User: The target is the outer membrane protein OmpA from Flavobacteriia, possibly just one domain of it.

Target sequence: MSLNFKILSIAFASSLFIVSCKCDKGTTYNNPIPVESDNDSMDVETETEISKIDVDGNYIYEIGNLFDLSLPNGTKLNVGENSSENKFFKQLGDSTFSVSSDKTQGWITLDRVYFASGKSDLTGSSDEQIKNIVKILKAFPTATIKVGGYTDNTGGSDVNMKVSGERAKTVADQIIAEGIEASRLESEGYGAQHFVCPANDTKECQAQNRRVDIRITKK

Starting minibinder, 66 residues: DARLQLFLRLQGQFVQAFAQRRQAFEQFMRQNRSRAARRQARQEYQQWLEQMYREYAQMRARFFPQ

In silico complex, binder last:
């Protein structure tokens, strides 16, 4: 399977070079023509992908239409249909969802929790989503969760492990500070692992991989 | 642990494939002045990206299902 990806990728690129090679550009180079700066320079860029990155470099997730989510304790949240809050609520409220002994299962990326570049401090609107997670945890008082932290592929392995751990702990500590018992939270950093987006040389993928995830450990 | 090691190997193959494909595309674009050829290459690159992002997401979901 992985071999098929490499073969397809390489063969496709090679075919483009072979088929389109008009290498007999006999062409005259009598007088250097100034290179126009706008000469197709913008066509190759992923400017359409910049609309998915905000001014602070954070990835903008599509969370669907907003709706009022009613929690069992009467609290209401206004959240997106595809938001992390709604996914977390559905896992907790779905009697057929059980916590797997396989610790790779059940992770949800927090789609509006942000960190300053290279730091573990929460920024901007992160507080709103964390408060929503707290409200959900209060509505499901037996639930426990683990917070997993990640970095992109920049920096050294030891730095990435430390930063990711600090990010996870910062989120867990904020949840506890909002009134959830510390025994209900675990945190761990995973560094530059388990990429959600594999094109690590792009701002879009780097922004998606700089994240925290949550996993229910007990319902 | 063996399951995670398999995932990391597959993840590495995808990361490499994306990097190599982007490099090949950028090299093609630098070497070709034809607007039609460049437009077609851009379209094929975008289609390749969409397919490979879906395949990565499907592979990842086998190891990290929600």
């Amino acid at each position: 399977m992985s071999l098929n990806f490499k073969i397809l990728s390489i063969a496709f690129a090679s075919s483009l070079f072979i088929v389109s090679c008009k290498c007999d550009k006999g062409t005259t180079y009598n007088n250097p023509i100034p290179v126009e700066s706008d000469n197709d320079s913008m066509d190759v860029e992923t400017e359409t992908e910049i609309s998915k990155i905000d001014v602070d470099g954070n990835y903008i997730y599509e969370i669907g239409n907003l709706f009022d989510l009613s929690l069992p304790n009467g609290t209401k949240l206004n959240v997106g249909e595809n938001s992390s809050e709604n996914k977390f609520f559905k896992q907790l409220g779905d009697s057929t969802f059980s916590v797997s002994s396989d610790k790779t299962q059940g992770w949800i990326t927090l789609d509006r929790v942000y960190f300053a570049s290279g730091k573990s401090d929460l920024t901007g609107s992160s507080d709103e989503q964390i408060k929503n997670i707290v409200k959900i945890l209060k509505a499901f008082p037996t639930a426990t969760i683990k917070v997993g932290g990640y970095t992109d592929n920049t920096g050294g392995s030891d730095v990435n492990m430390k930063v990711s751990g600090e990010r996870a702990k910062t989120v867990a500590d904020q949840i506890i500070a909002e009134g959830i018992e510390a025994s209900r939270l675990e945190s761990e950093g995973y560094g530059a692992q388990h990429f959600v987006c594999p094109a690590n040389d792009t701002k879009e993928c780097q922004a998606q991989n700089r994240r925290v995830d949550i996993r229910i450990t007990k319902k | 642990d063996a399951r995670l090691q398999l995932f990391l190997r597959l993840q590495g193959q995808f990361v490499q494939a994306f990097a190599q494909r982007r490099q090949a595309f950028e090299q093609f674009m630098r070497q070709n002045r034809s607007r039609a050829a460049r437009r077609q290459a851009r379209q094929e690159y975008q289609q390749w990206l969409e397919q490979m992002y879906r395949e990565y997401a499907q592979m990842r979901a086998r190891f990290f299902p929600q």

How does this design sit on the target?

Model: The structures and binding outcomes here, however plausible, are computed rather than measured. The binder's two helices meet a target loop running from H194 to D201. From helix 1, F7, V15 and F18 rest against the target's H194, F195, P198 and A199, while R22 forms a salt bridge with its D201. Binder Q11, with Y56 and R60 from helix 2, hydrogen-bonds to that loop's backbone. Binder R3 and residues F63 to P65 hold a second target loop, D102 to G106.

User: Would F7T/R22Y/R38Y/R60V make the binder better?

Model: Probably not; it looks far worse, with no reliable pose. Losing three arginines gives up salt bridges to target D201 and D40 and hydrogen bonds to the H194 and F195 backbone, while threonine offers target H194 less surface than F7 does. Any of these could matter, and the starting design remains the baseline.

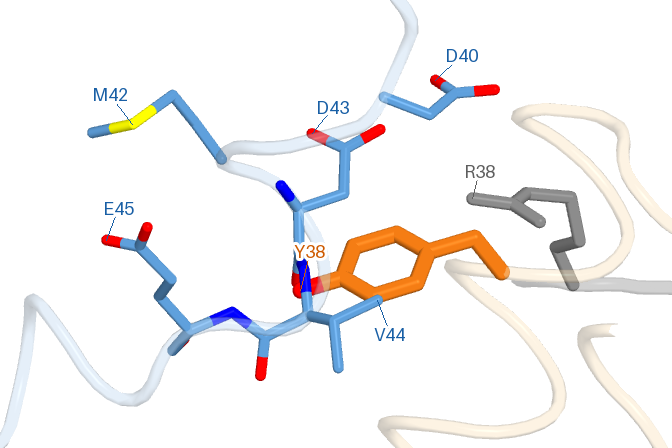
R38Y overlaid near target D40 and D43, with the old side chain gray, the new one orange and target residues blue. Dashes in these pictures mark polar contacts in a single prediction; the description keeps to bonds found in a majority of the models.

User: Where does F28Y/E44Q/Q51E/Q66H land relative to the baseline?

Model: Far below it in the prediction, and in a different pose. The first three positions make no lasting contact before or after, and residue 66 only grazes target Q91, G106 and W107 either way. The contacts don't explain the drop.

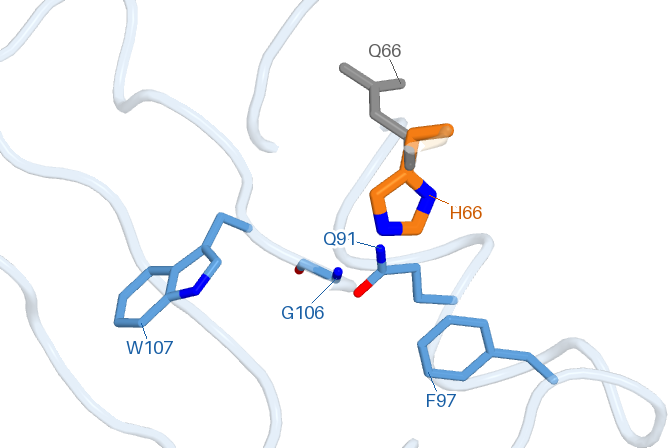
Q66H beside target Q91, F97, G106 and W107.

User: Consider F14I/E55D/F64W/P65A. Does it raise, lower or preserve binding?

Model: It lowers predicted binding sharply, leaving no dependable pose. In the baseline, F64 lies against target T104 and H194, and P65 against Q105, with a backbone hydrogen bond to G106. Bulkier tryptophan may fit poorly, and alanine may loosen a tail that proline holds in shape.

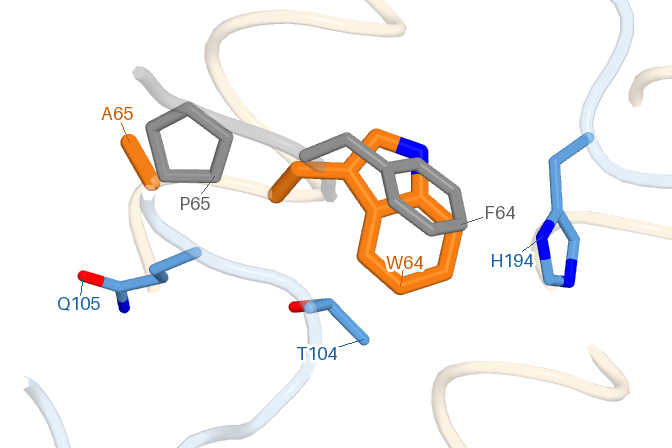
F64W/P65A overlaid near target T104, Q105 and H194.

User: Would Q11L/E44D/Y53F/R60K improve the binder?

Model: Probably not; it looks much worse and cannot be placed with confidence. Leucine cannot reproduce Q11's hydrogen bond to the target's F195 backbone. Lysine keeps R60's charge but lacks its broad guanidinium group, which may be needed to reach the backbone of both target H194 and F195.

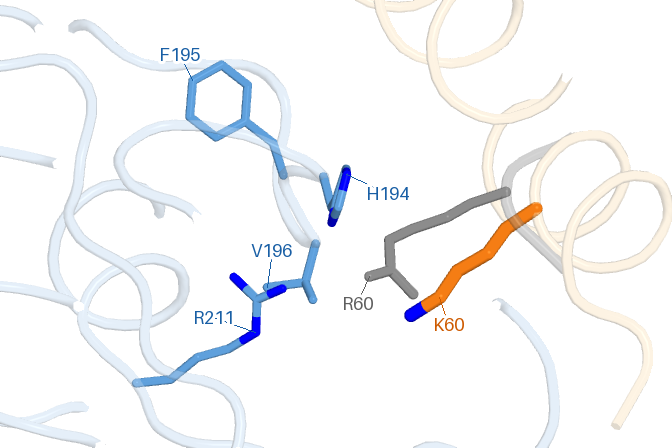
R60K overlaid near target H194, F195, V196 and R211.

User: How does R21E/A36R/Y45F/Y53H compare with the baseline?

Model: It is predicted to fall below it. The pose shifts, bringing binder E21 and F45 against target Y29, and R36 into a salt bridge with target D43. However, H53 only brushes target C197 and P198, where tyrosine sits firmly, and R22 loses its hydrogen bond to the target's D201 backbone. The new contacts apparently don't repay a looser hold on the main loop.

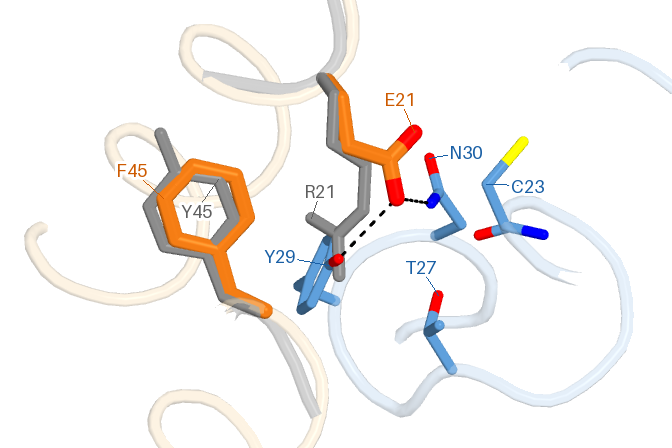
R21E/Y45F beside target T27, Y29 and N30.

User: Does F18Y/Q27A/E55H/Y56G raise, lower or preserve binding?

Model: It is expected to lower it greatly, and no clear pose emerges. Glycine removes Y56's ring from target F195, V196 and P198, along with its hydrogen bond, and tends to destabilize helices. That is a likely cause, though F18Y also adds a hydroxyl near the target's nonpolar P198 and A199.

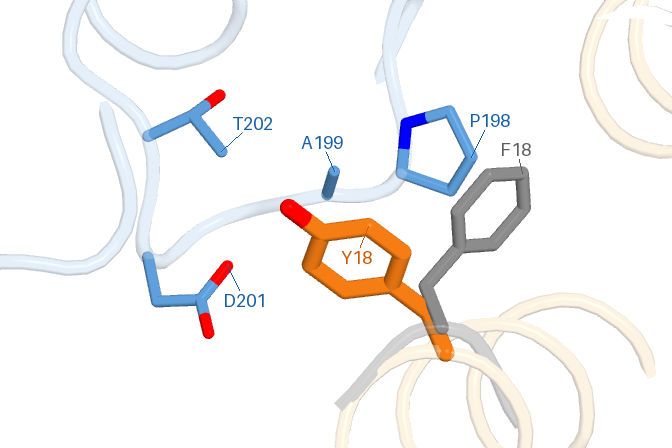
F18Y overlaid near target P198, A199 and D201.

User: Would Q11I/R21V/R22Y/E44F make a better binder?

Model: Probably not; it looks far worse, with its placement uncertain. Binder R21 and E44 have no regular partners, so suspicion falls on the other two changes. Isoleucine's side chain cannot hydrogen-bond to target F195, and tyrosine has no positive charge to pair with target D201.

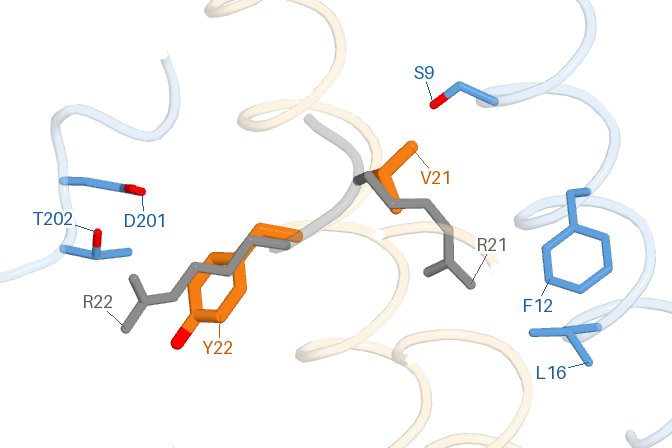
R21V/R22Y overlaid near target F12, D201 and T202.

User: Where does Q11L/R21G/F25M/R42I land?

Model: Far below the baseline, by prediction, without a trustworthy pose. Binder Q11's hydrogen bond is given up again, flexible methionine replaces the ring resting on target V44, and glycine may weaken helix 1. This trial cannot separate those effects.

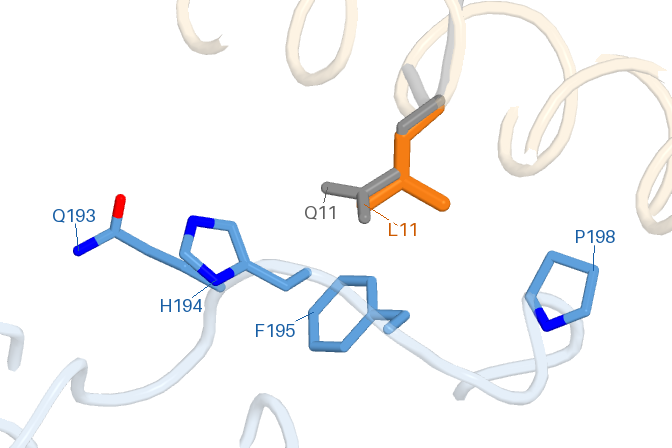
Q11L overlaid near target Q193, H194, F195 and P198.

User: Consider Q13R/A17V/R60V/F64A. What happens to binding?

Model: Predicted binding drops steeply, and the pose is unresolved. Valine cannot make R60's hydrogen bonds to the target backbone, and alanine is probably too small to span target T104 and H194 as F64 does. Binder positions 13 and 17 have no stable contacts to lose.

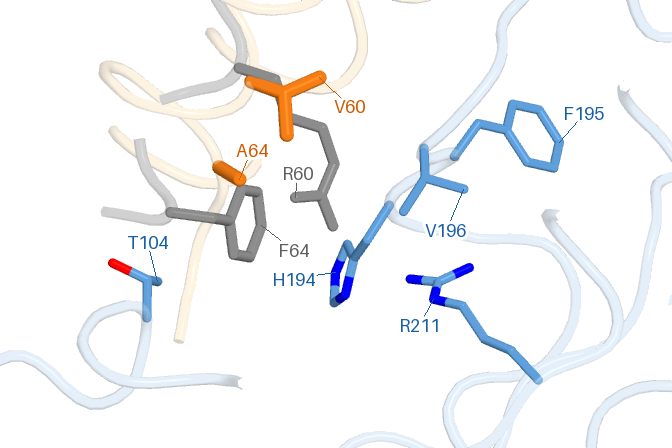
R60V/F64A overlaid near target T104, H194 and F195.

User: Would Q16R/Q31E/R38K/E55Q help?

Model: Probably not; it looks worse. Although still positive, K38 loses arginine's salt bridge to target D40, perhaps through shorter reach. The other changed residues stay off the interface. The pose shifts and binder Q13 and F14 meet target F12, seemingly without compensating.

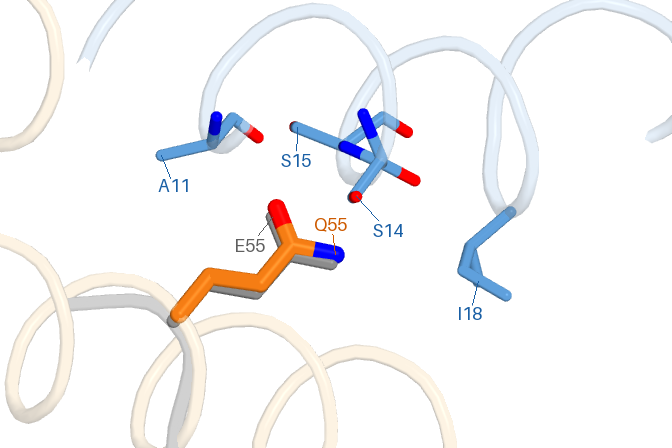
E55Q with target A11, S14, S15 and I18.

User: Where does L4S/R21F/R62M/P65S stand against the baseline?

Model: Below it, as modelled. S65 hydrogen-bonds to target Q105, but proline's packing there and its backbone bond to target G106 disappear. In the shifted pose, binder L8 reaches target Q193 and F21 skims target S9. A more flexible tail could account for the decline.

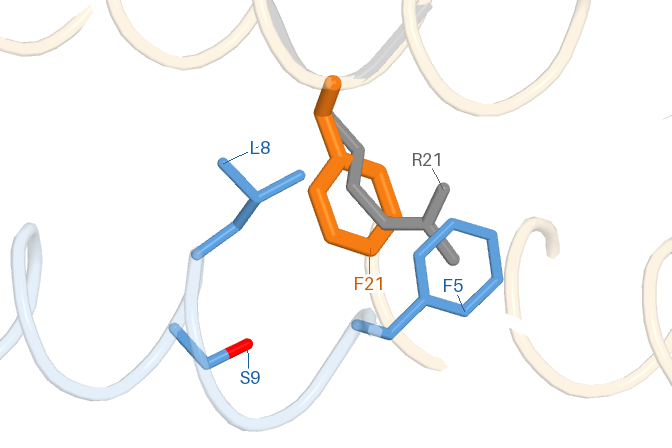
R21F beside target F5, L8 and S9.

User: Take F7Y/Q20A/R42E/E44K. Does binding rise, fall or hold?

Model: It is predicted to fall a long way, with no convincing pose. Tyrosine adds a hydroxyl to the ring against target H194, and R42E puts a negative charge near target D43. Either might be unfavorable, but neither is tested alone.

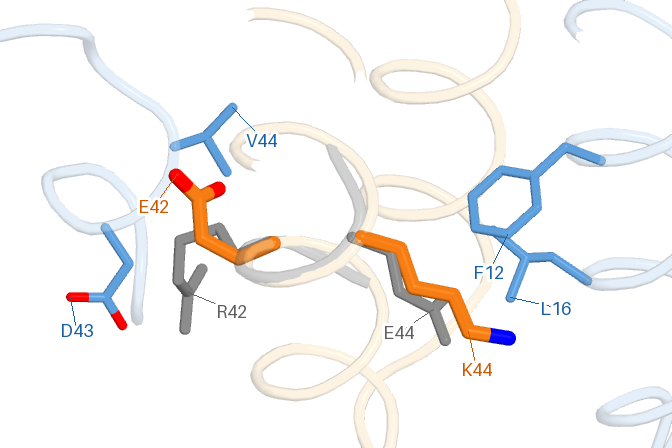
R42E/E44K overlaid near target F12, L16, D43 and V44.

User: Would R21Q/R22K/Q27W/F28I be an improvement?

Model: Probably not; it looks far worse. K22 keeps the salt bridge to target D201 but loses the hydrogen bond to its backbone. As the pose shifts, binder F14 gains target F12, while P65 loses its bond to target G106. Weaker holds on both loops may contribute.

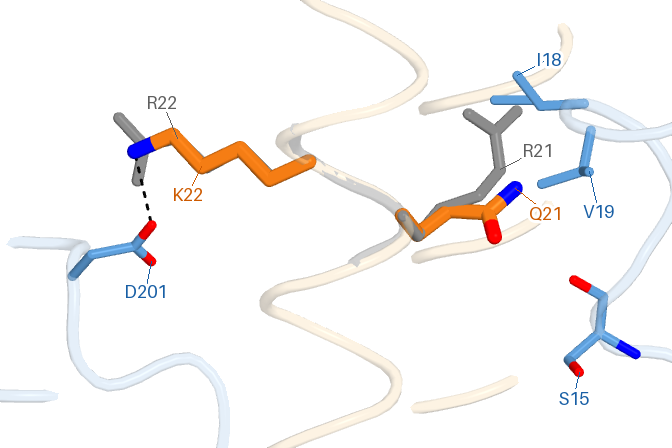
R21Q/R22K with target S15, I18, V19 and D201.

User: Where does A19P/R21A/A36R/Y53H land relative to the baseline?

Model: Above it in the prediction, so all four changes enter the new baseline. The pose is different: H53 rests on target P198 without tyrosine's contact to C197, P19 grazes target D201 as alanine does, A21 brushes target F5 and L8, and R36 has no consistent partner. These contacts don't readily explain the gain, especially as proline usually strains a helix. A36R/Y53H also appears in an earlier, worse variant, so the accompanying changes seem to matter.

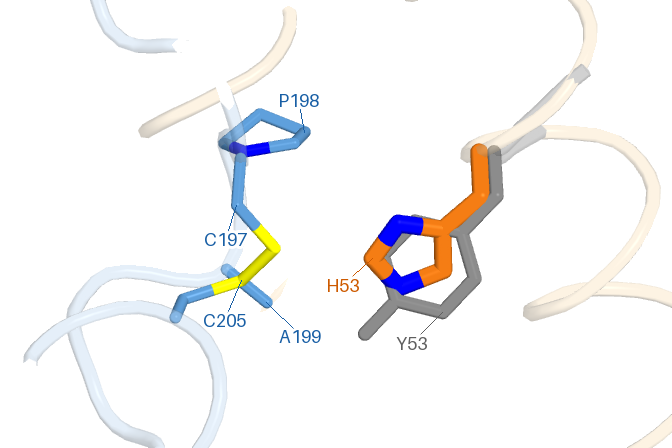
Y53H beside target C197, P198, A199 and C205.

User: Consider Q11F/R22H/E44A/H53Y. Does it raise, lower or preserve binding?

Model: It lowers computed binding severely, and no pose is credible. Phenylalanine forfeits Q11's hydrogen bond to target F195, and short, mostly neutral histidine is a poor substitute for arginine at target D201. Those losses obscure any effect of restoring the binder's Y53.

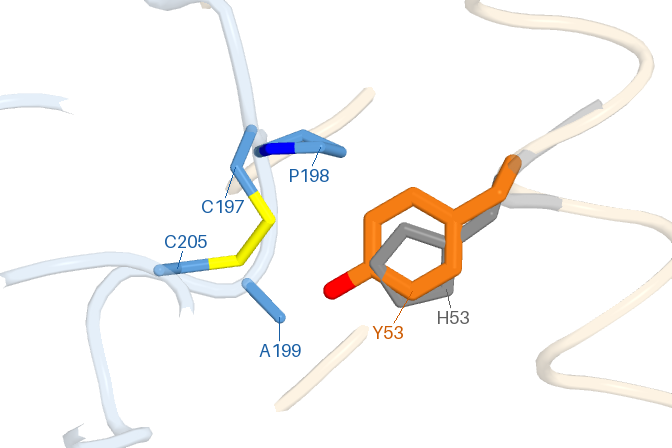
H53Y overlaid near target C197, P198 and A199.

User: Would E44F/E55D/R60L/R62Y make the binder better?

Model: Probably not; it looks much worse and lacks a settled pose. In this baseline, E55 hydrogen-bonds to target S14 and R62 leans on target F17, so both changes could cost something. Leucine also cannot supply R60's bonds to the target's H194 and F195 backbone.

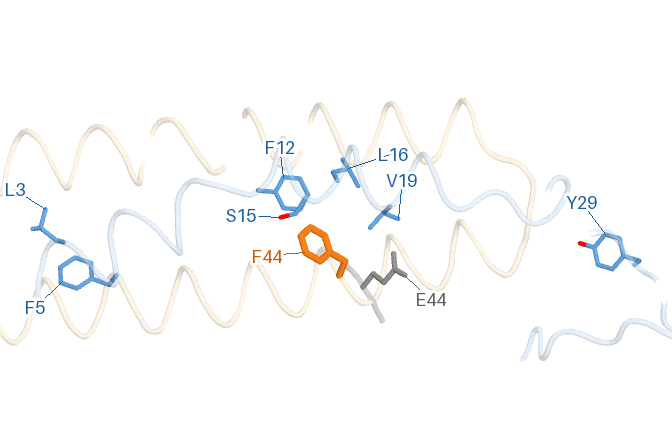
E44F with target L3, F5 and F12.

User: Where does L8Q/E26K/Y45F/L49K land?

Model: Above the baseline, by prediction, and all four changes are kept. The pose shifts, and Q8 sits against target Q193, a polar neighbor that leucine does not steadily engage. Binder residue 45 leaves target F5, and both it and K49 lightly touch target E45, whose charge may suit lysine. K26 stays clear, while Y56 regains contact with target V196. No single change can take the credit.

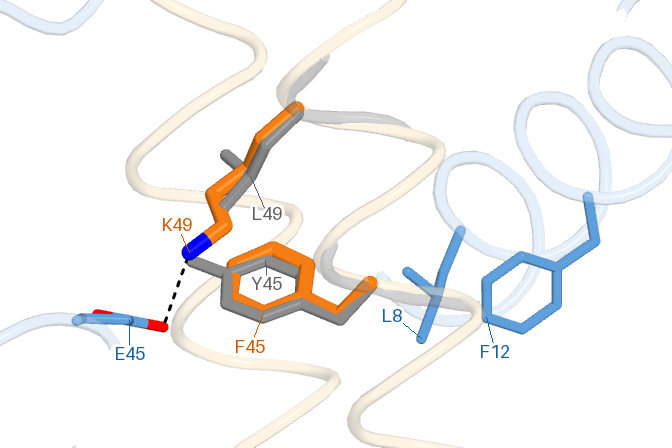
Y45F/L49K with target L8, F12 and E45.

User: Which design is best overall?

Model: The one carrying L8Q/A19P/R21A/E26K/A36R/Y45F/L49K/Y53H. It is predicted to be far better than the start, with a confidently modelled interface.

Final sequence: DARLQLFQRLQGQFVQAFPQARQAFKQFMRQNRSRRARRQARQEFQQWKEQMHREYAQMRARFFPQ

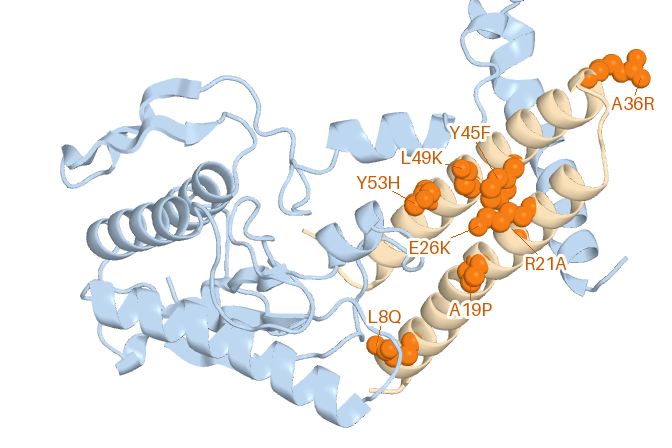
The final complex, with the target pale blue, the binder pale orange and side chains that differ from the start as orange spheres.

User: What does this target want from a binder?

Model: The predictions favor side chains that hydrogen-bond to the backbone around target F195: glutamine at binder position 11, tyrosine at 56 and arginine at 60, even with the target's positive R211 nearby. They also favor arginine at 22, which in the final design pairs with target D201 and E45.

Around these, the binder's nonpolar F7, V15 and F18 cover target H194, F195, P198 and A199, with Q8, P19 and H53 adding contact along the same loop. At the second loop, the favored arrangement has positive R3 at target D102, aromatic F64 at T104 and rigid P65 at Q105 and G106.

The predictions argue against trading the polar anchors for hydrophobic residues, assuming lysine can replace arginine, or gaining outlying contacts at the expense of the two loops. Both improvements leave the anchor residues in place, though every trial combines changes, so each preference for a single position remains an inference.